# Fitting an antibody to a helical face of a DUF4160 protein

The surface this antibody covered was mostly helix: a run of charged side chains interspersed with phenylalanines and leucines, with loops at its edges. It belonged to a DUF4160 domain-containing protein from Flavobacteriaceae. Every structure and binding effect here was inferred by computation, not observed.

The target: MPTLHIENGIKVECFSGDHPPPHVHVSYGEHEDLIIINSADIYEGDLPIRKRKLAIAYVAENKEFLLRTFLFLNPQLARNENK

The starting antibody Fv: VH: EVQLVQSGAEVKKPGASVKVSCKASGYTFTSSIMYWVRQAPGQGLEWIGEILPQRGKTNFNEKFKSRATLTVDTSTSTAYLELSSLRSEDTAVYYCARIKGRSYWGQGTLVTVSS VL: DIQMTQSPSSLSASVGDRVTITCKASQNIYSFLAWFQQKPGKAPKGLIRSATKLDSGVPSRFSGSGSGTDFTLTISSLQPEDFATYYCQQSSALTLTFGQGTKVEIK

A model of the two together, with the target as the first chain:
């Protein structure tokens, strides 16, 4: 389970064996958001608003890297031009 | 300052192998994907594969999967591409690249395969 | 694999011209598209990521637009240093693919 980024007490992680759509887990203390990589929309969670804004900004700025990492860890969910 | 410095040009015979190195500096090597791309003379860019150094996980273009090996040495922040069973059509400039936000590219390594 | 088709393959333009290059994906890649510039003998240089986001240090005359399958790179006022080959690249699928390139030449 790689930690991809830590800033302002916010930890961004991506997991193998995860579910669609492509997303990251963002935590601050005991709070967590699941953020959709493509849109930076909150899938679910309870991050404090100020930390959530920072997390959304990070995801939007880095979505290519985050998607590649998600696909590495969850190759069964990768888009396949042969399907 | 992010820098990717590649090994020097190589001349190989068909059937040989080549190993290209890419030494990274100026960022946390284990925290981002290293891409490998090649460009044959007068041709466009072709993705070979990529490696996530933290886990050693790789993903390859199927065209190269049977002949290409990507590795890293995290103690020296160096990525390696090895391509075996070389053919004349493998003559190209080989690039490493780090693409996280802004992209950074190595200077390229010319590999010439000739009899 | 997702095929990326650029148009035109080459063009001639004068300094000051507005230049438009298109890139079409064979299937939906959302906004996972980047544009690169390459000059002879040099490594590619990133210009645009996420279809529209200008990389740092890239002049504001470069802009990107589009989503889904149709994407455009625009140079609003061509400068002498912009004569180069331009590539689009998708990162939406596991297999990364580039367009064939568009060569921009001085008229």
């Amino acid at each position: 389970m790689p930690t991809l980024h830590i800033e302002n007490g916010i930890k961004v992680e991506c997991f193998s064996g995860d579910h669609p759509p492509p997303h990251v887990h963002v935590s601050y203390g005991e709070h967590e958001d699941l953020i959709i990589i493509n849109s930076a929309d909150i899938y679910e969670g309870d991050l404090p608003i100020r930390k959530r804004k920072l997390a959304i900004a990070y995801v939007a700025e880095n979505k290519e890297f985050l998607l590649r990492t998600f696909l590495f860890l969850n190759p069964q969910l990768a888009r396949n031009e042969n399907k | 300052e992010v820098q990717l410095v590649q090994s020097g040009a190589e001349v190989k015979k068909p059937g040989a192998s080549v190993k290209v190195s890419c030494k990274a500096s100026g960022y946390t090597f284990t925290s981002s994907i290293m891409y490998w791309v090649r460009q044959a003379p007068g041709q466009g860019l072709e993705w070979i594969g990529e490696i996530l150094p933290q886990r050693g996980k790789t993903n390859f273009n199927e065209k190269f999967k049977s002949r290409a090996t990507l590795t890293v040495d995290t103690s020296t922040s160096t990525a390696y591409l090895e391509l075996s069973s070389l053919r004349s059509e493998d003559t190209a400039v080989y690039y490493c690249a780090r693409i996280k936000g802004r992209s950074y590219w190595g200077q390229g390594t010319l590999v010439t395969v000739s009899s | 694999d997702i095929q990326m088709t650029q148009s035109p393959s080459s063009l001639s333009a004068s300094v000051g011209d507005r230049v438009t290059i298109t890139c079409k994906a064979s299937q939906n890649i959302y906004s996972f598209l980047a544009w690169f510039q390459q000059k002879p003998g040099k490594a590619p240089k990133g210009l645009i990521r996420s279809a529209t986001k200008l990389d740092s240090g890239v002049p504001s005359r470069f802009s990107g637009s589009g989503s889904g399958t149709d994407f455009t790179l625009t140079i609003s006022s061509l400068q002498p240093e912009d004569f180069a080959t331009y590539y689009c690249q998708q990162s939406s699928a596991l297999t990364l693919t580039f367009g064939q390139g568009t060569k921009v030449e001085i008229k």

I'll mark antibody residues HC or LC, for heavy or light chain, and leave target residues unmarked. Numbering is sequential along each chain.

At the outset, the target's Arg68 made a salt bridge with HC Glu50 and hydrogen bonds to the LC CDR3 backbone. The heavy chain covered Phe65 and Phe72, while the light chain met Glu61, Lys63 and Glu64.

## Step 1: HC S31N and LC F32L

Together, HC S31N and LC F32L were predicted to impair binding, so the start remained the running best. HC Ser31 had only grazed Phe65, whereas LC Phe32 had rested against Asn38, Lys63, Glu64 and Leu67. Losing that ring seemed the likelier cause, but the variant could not be placed reliably.

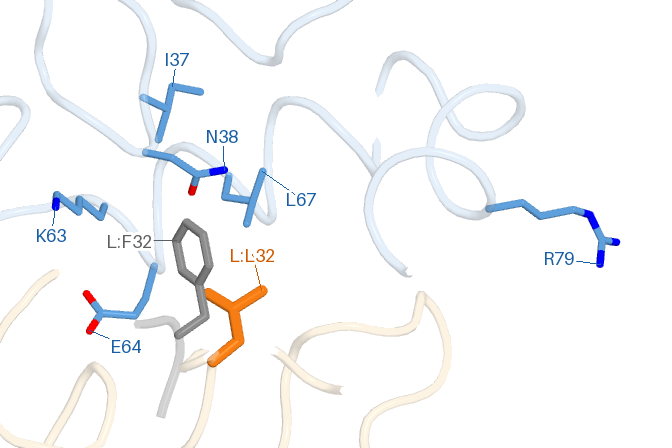
LC F32L is shown near Asn38, Lys63, Glu64 and Leu67, with the old side chain gray, the new one orange and target residues blue. The close-ups each come from a single predicted structure, whose polar contacts are dashed; some don't hold up in repeat predictions, and the text doesn't count them.

## Step 2: LC K53L

With LC K53L, in CDR2, the modelled interaction got stronger, and the swap was kept. The lysine had hydrogen-bonded to the backbone of Ala60; the leucine merely brushed Ala60 and Glu61. Meanwhile, LC Arg49 gained a hydrogen bond to the Glu61 backbone, so the benefit may have come from letting a neighbour settle.

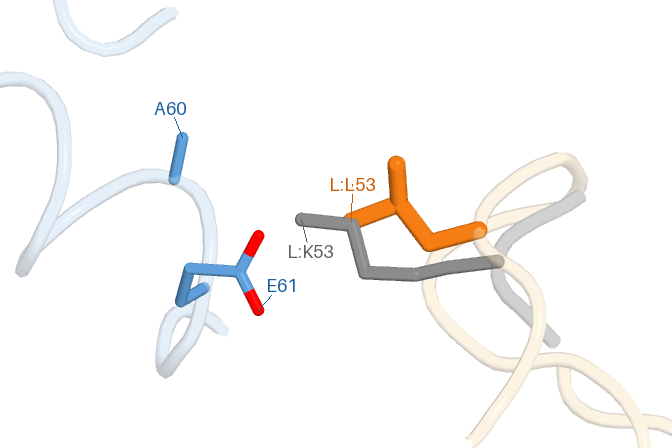
LC K53L is shown beside Ala60 and Glu61.

## Step 3: LC S50R

In the same loop, LC S50R brought a large predicted loss and was dropped. The serine had hydrogen-bonded to Glu64 through both backbone and side chain. Arginine might seem a natural partner for glutamate, but no dependable binding arrangement emerged, perhaps because it needed too much room.

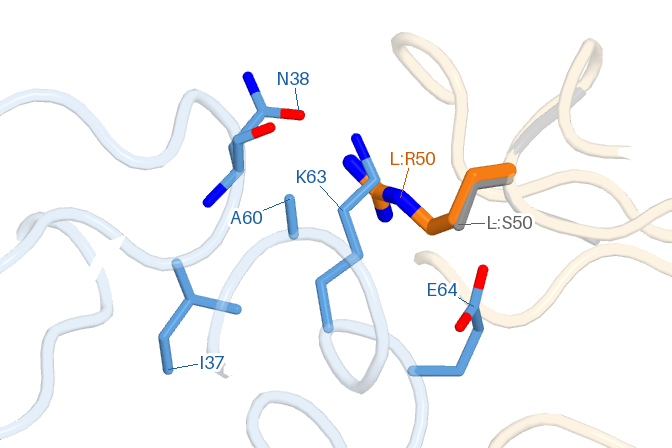
LC S50R is laid onto the earlier design's pose, near Lys63 and Glu64.

## Step 4: HC L52Q and LC R49Y

The design carrying HC L52Q and LC R49Y was predicted to bind far worse and was set aside. HC Leu52 had lain against Phe72, and framework residue LC Arg49 had held Glu61 by a salt bridge and a hydrogen bond. The new geometry was uncertain; losing either the greasy contact or the charge could have mattered.

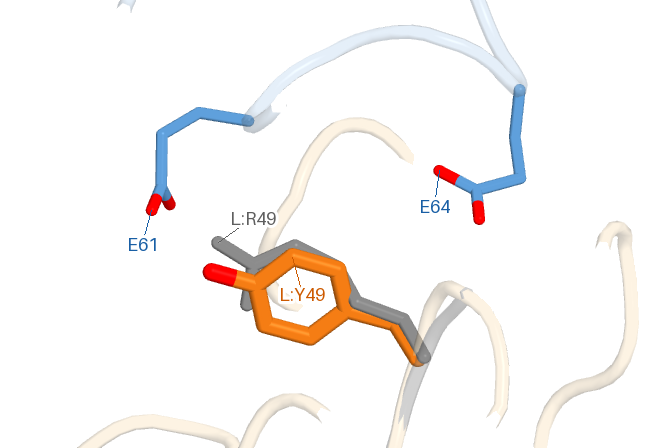
LC R49Y is overlaid on the earlier pose, beside Glu61 and Glu64.

## Step 5: HC E50Q and LC L96G

HC E50Q with LC L96G made the modelled interaction much weaker, and neither stayed. Both original residues had met Arg68, the glutamate by charge and the leucine by packing. Glutamine is neutral and glycine has no side chain, so both supports were probably undermined, though the new contacts could not be resolved.

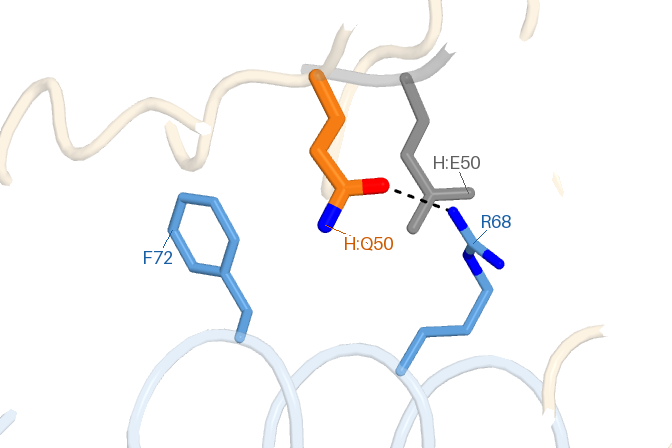
HC E50Q is shown with Arg68 and Phe72.

## Step 6: HC G101Y and LC S31T

Pairing HC G101Y with LC S31T gave a predicted loss, leaving the running best unchanged. HC Gly101 had skimmed Glu61 and Asn62, and tyrosine only skimmed Asn62. LC Thr31 preserved the serine's hydrogen bond to Lys63. These contacts did not explain the result.

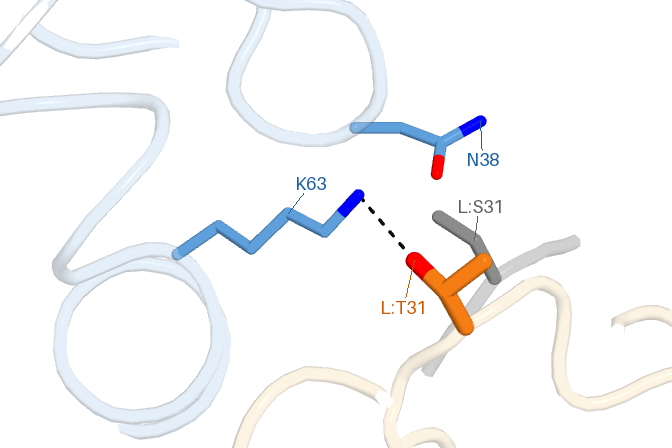
LC S31T is shown near Asn38 and Lys63.

## Step 7: HC Y35H and LC R49S

HC Y35H and LC R49S were predicted to impair binding and were discarded. Neither new residue made a lasting target contact. HC Tyr35 had scarcely reached Arg68, so the lost hold of LC Arg49 on Glu61 was the more plausible cost, serine being short and uncharged.

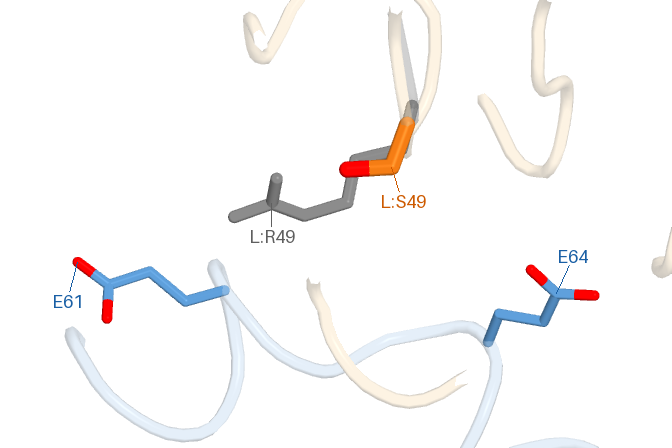
LC R49S is shown with Glu61 and Glu64.

## Step 8: LC F32L

With LC F32L alone, the design was predicted to bind worse, so phenylalanine stayed. Leucine still reached Lys63, Glu64 and Leu67, but not the loop residues Ile37 and Asn38. LC Ser91 also traded its backbone hydrogen bond to Arg68 for contact with Glu64. The broader ring apparently helped span helix and loop.

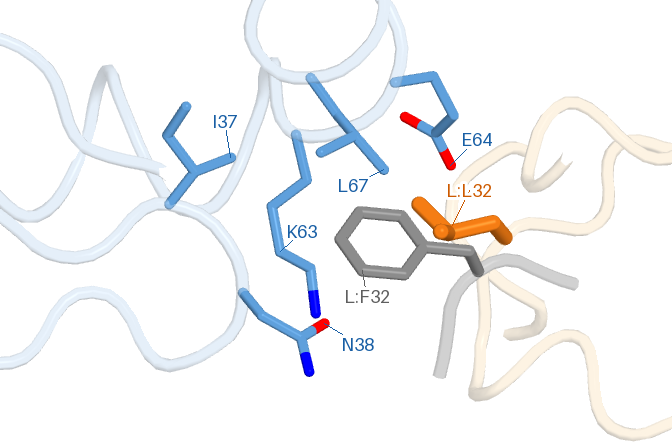
LC F32L is shown among Ile37, Asn38, Lys63, Glu64 and Leu67.

## Step 9: HC E50W and LC L94Y

HC E50W and LC L94Y produced a large predicted loss and went no further. LC Leu94 had touched Ala78 while its backbone bonded to Arg68. The variant had no trustworthy placement, but tryptophan could not replace the HC Glu50 salt bridge, and the added rings may have crowded Arg68.

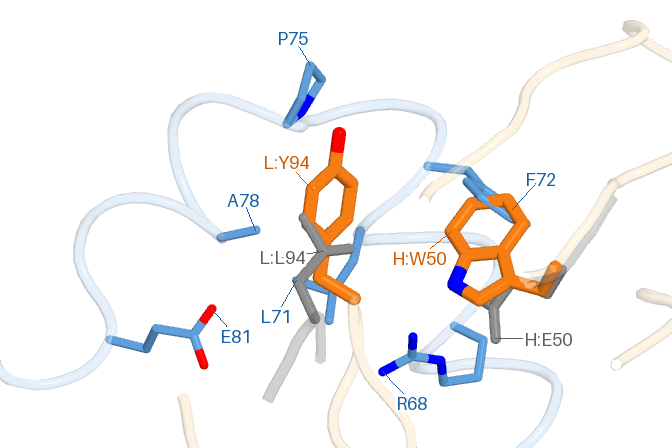
LC L94Y and HC E50W are laid onto the earlier pose, near Arg68, Phe72 and Ala78.

## Step 10: HC R55E and LC S92Y

HC R55E and LC S92Y were predicted to improve binding, and both entered the running best. HC Arg55 had hovered at Met1 and Pro2, whereas glutamate leaned on Leu73. LC Ser92 had grazed Leu67 and Leu71, whereas the longer tyrosine hydrogen-bonded to Glu81. Either new contact might have supplied the gain.

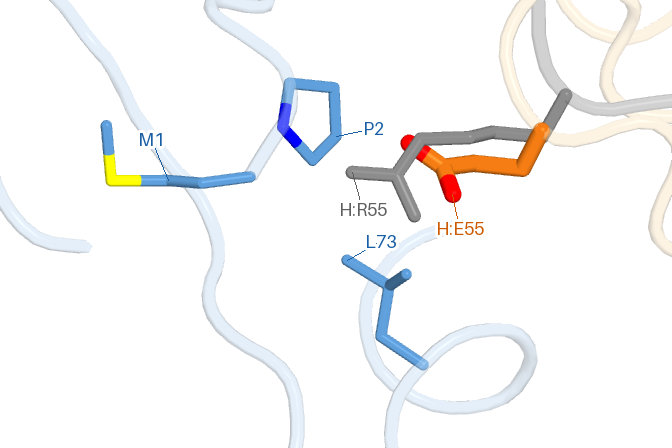
HC R55E is shown with Met1, Pro2 and Leu73.

## Step 11: LC S91Q and LC L96A

LC S91Q and LC L96A, both in CDR3, left predicted binding about level and were not adopted. LC Gln91 retained the backbone hydrogen bond to Arg68 and added packing against Glu64, while LC Ala96 largely lost the leucine's contact with Arg68. The effects may have cancelled.

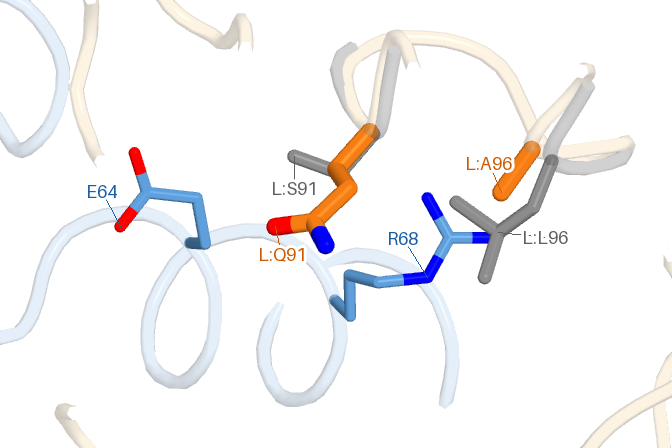
LC S91Q and LC L96A are shown beside Glu64 and Arg68.

## Step 12: HC K100R, HC G101W, LC Y30F and LC R49S

With HC K100R, HC G101W, LC Y30F and LC R49S, the modelled interaction got much weaker, and all were dropped. Yet HC Arg100 kept the Phe65 contact and added hydrogen bonds to Tyr58 and Asn62, HC Trp101 pressed on Glu61, and LC Phe30 still met Asn38. The visible loss was the bond from LC Arg49 to the Glu61 backbone. Replacing a flexible glycine may also have strained HC CDR3.

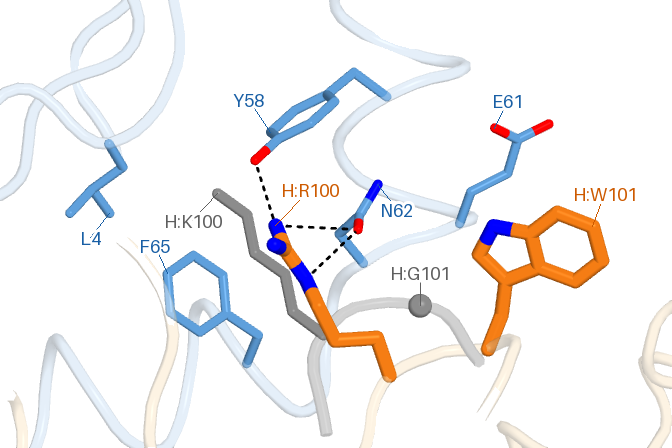
HC K100R and HC G101W are shown with Tyr58, Glu61, Asn62 and Phe65.

## Step 13: HC E50F and LC S31R

HC E50F plus LC S31R was predicted to bind far worse, and the running best stood. Phenylalanine removed the charge partner of Arg68, and arginine put a positive charge where serine had hydrogen-bonded to the likewise positive Lys63. Either could have hurt, but the complex was too uncertain to say.

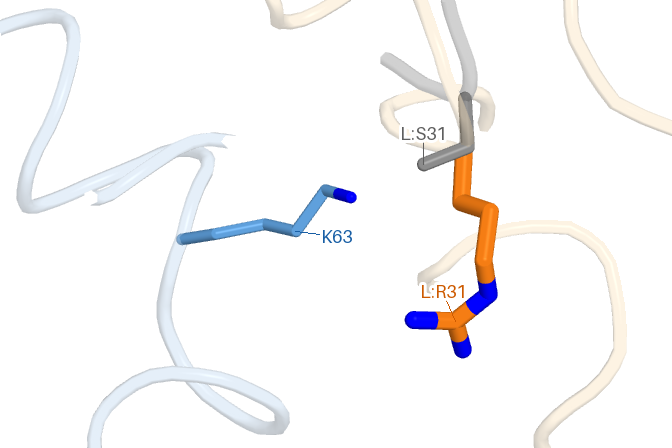
LC S31R is overlaid on the earlier pose, next to Lys63.

## Step 14: HC I99L, HC K100L, HC S103T and LC T52S

HC I99L, HC K100L, HC S103T and LC T52S yielded a predicted gain and were all carried forward. HC Ile99 had only brushed Phe65, but leucine nestled against Glu64 and Phe65. HC Leu100 covered Phe65 as lysine had, without the charge. The other positions had no stable target contact before or after. Better hydrophobic packing by HC CDR3 was a reasonable reading, though no swap was isolated.

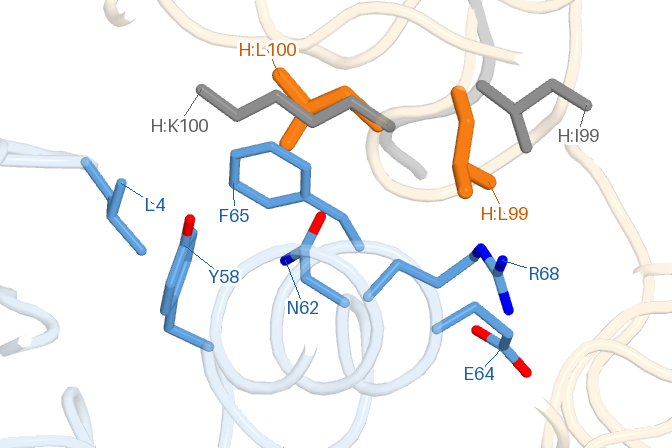
HC K100L and HC I99L are shown near Glu64, Phe65 and Arg68.

## Step 15: HC P53V and HC K57L

After HC P53V and HC K57L, the modelled interaction got stronger, making this the running best. HC position 53 had no steady contact either way. HC Lys57 had lain against Phe72 and Leu73; leucine kept only Phe72, while HC Leu52 gained contact with Thr69. Removing proline may have reshaped CDR2, and leucine may have suited the aromatic surface better.

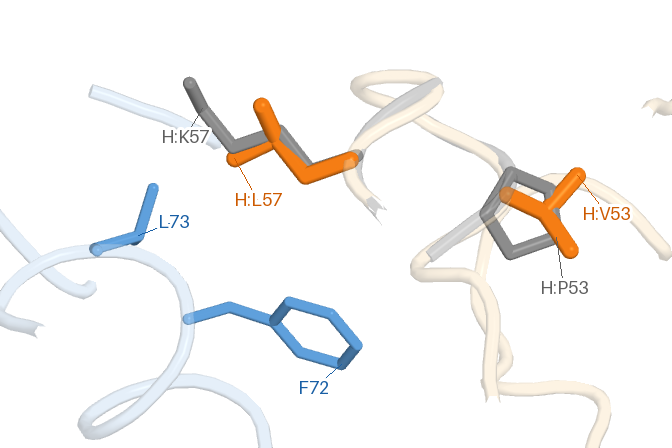
HC K57L and HC P53V are shown with Phe72 and Leu73.

## Step 16: HC E55D and LC L94V

HC E55D and LC L94V made essentially no difference to predicted binding and were not kept. HC Glu55 by then only skimmed Pro2, and aspartate was similarly peripheral. LC Val94 preserved the Ala78 contact and the hydrogen bond to Arg68, which came from the backbone and so presumably tolerated a shorter side chain.

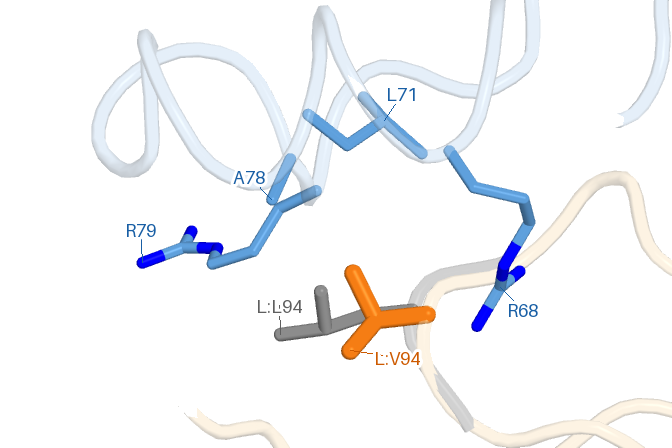
LC L94V is shown near Arg68, Leu71 and Ala78.

## Step 17: HC Q54F and LC S50F

HC Q54F and LC S50F were predicted to impair binding greatly and were rejected. HC Phe54 settled against Pro2 and Leu4, where glutamine had made only glancing contact, and LC Arg49 regained its Glu61 salt bridge. But LC Phe50 lay against Lys63 and Glu64 without the serine's hydrogen bonds, and LC Ser31 lost its bond to Lys63. Those polar losses probably outweighed the additions.

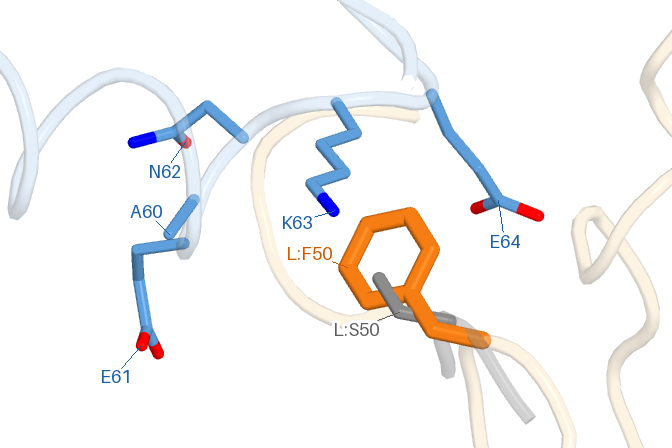
LC S50F is shown beside Glu61, Lys63 and Glu64.

## The design and its target

The overall best came from step 15 and was predicted to bind far better than the start. It carried HC P53V, R55E, K57L, I99L, K100L and S103T, along with LC T52S, K53L and S92Y.

Its sequence: VH: EVQLVQSGAEVKKPGASVKVSCKASGYTFTSSIMYWVRQAPGQGLEWIGEILVQEGLTNFNEKFKSRATLTVDTSTSTAYLELSSLRSEDTAVYYCARLLGRTYWGQGTLVTVSS VL: DIQMTQSPSSLSASVGDRVTITCKASQNIYSFLAWFQQKPGKAPKGLIRSASLLDSGVPSRFSGSGSGTDFTLTISSLQPEDFATYYCQQSYALTLTFGQGTKVEIK

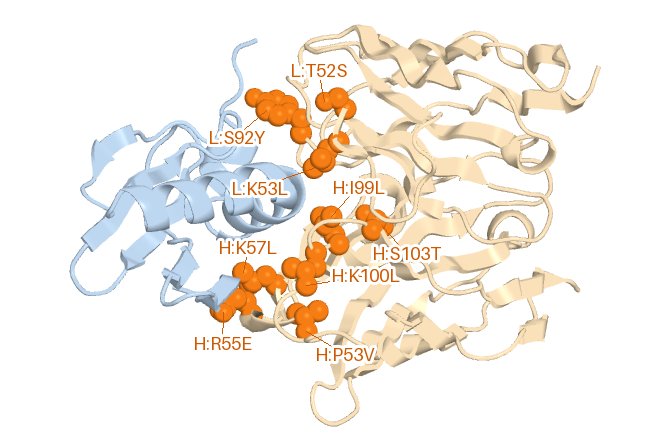
The whole complex is shown with the target pale blue, the binder pale orange and side chains that differ from the start as orange spheres.

So what did this target want? The predictions favored an acid at HC position 50 facing Arg68, supported by the backbones of LC Ser91, Ala93 and Leu94. Over Phe65 and Phe72 they favored aliphatic side chains: HC Ile33 and leucines at HC positions 52, 57, 99 and 100. On the light chain, they favored an aromatic ring at position 32, small hydrogen-bonding serines at 31 and 50 for Lys63 and Glu64, and arginine at 49 for Glu61. Leucine was preferred to lysine at LC position 53.

The clearest things to avoid were bulk at LC position 50 and trading LC Phe32 for leucine. Every design replacing HC Glu50, HC Gly101 or LC Arg49 was also predicted to bind worse, though always alongside other swaps. Overall, the predictions favored added hydrophobic packing when it left the polar anchors intact.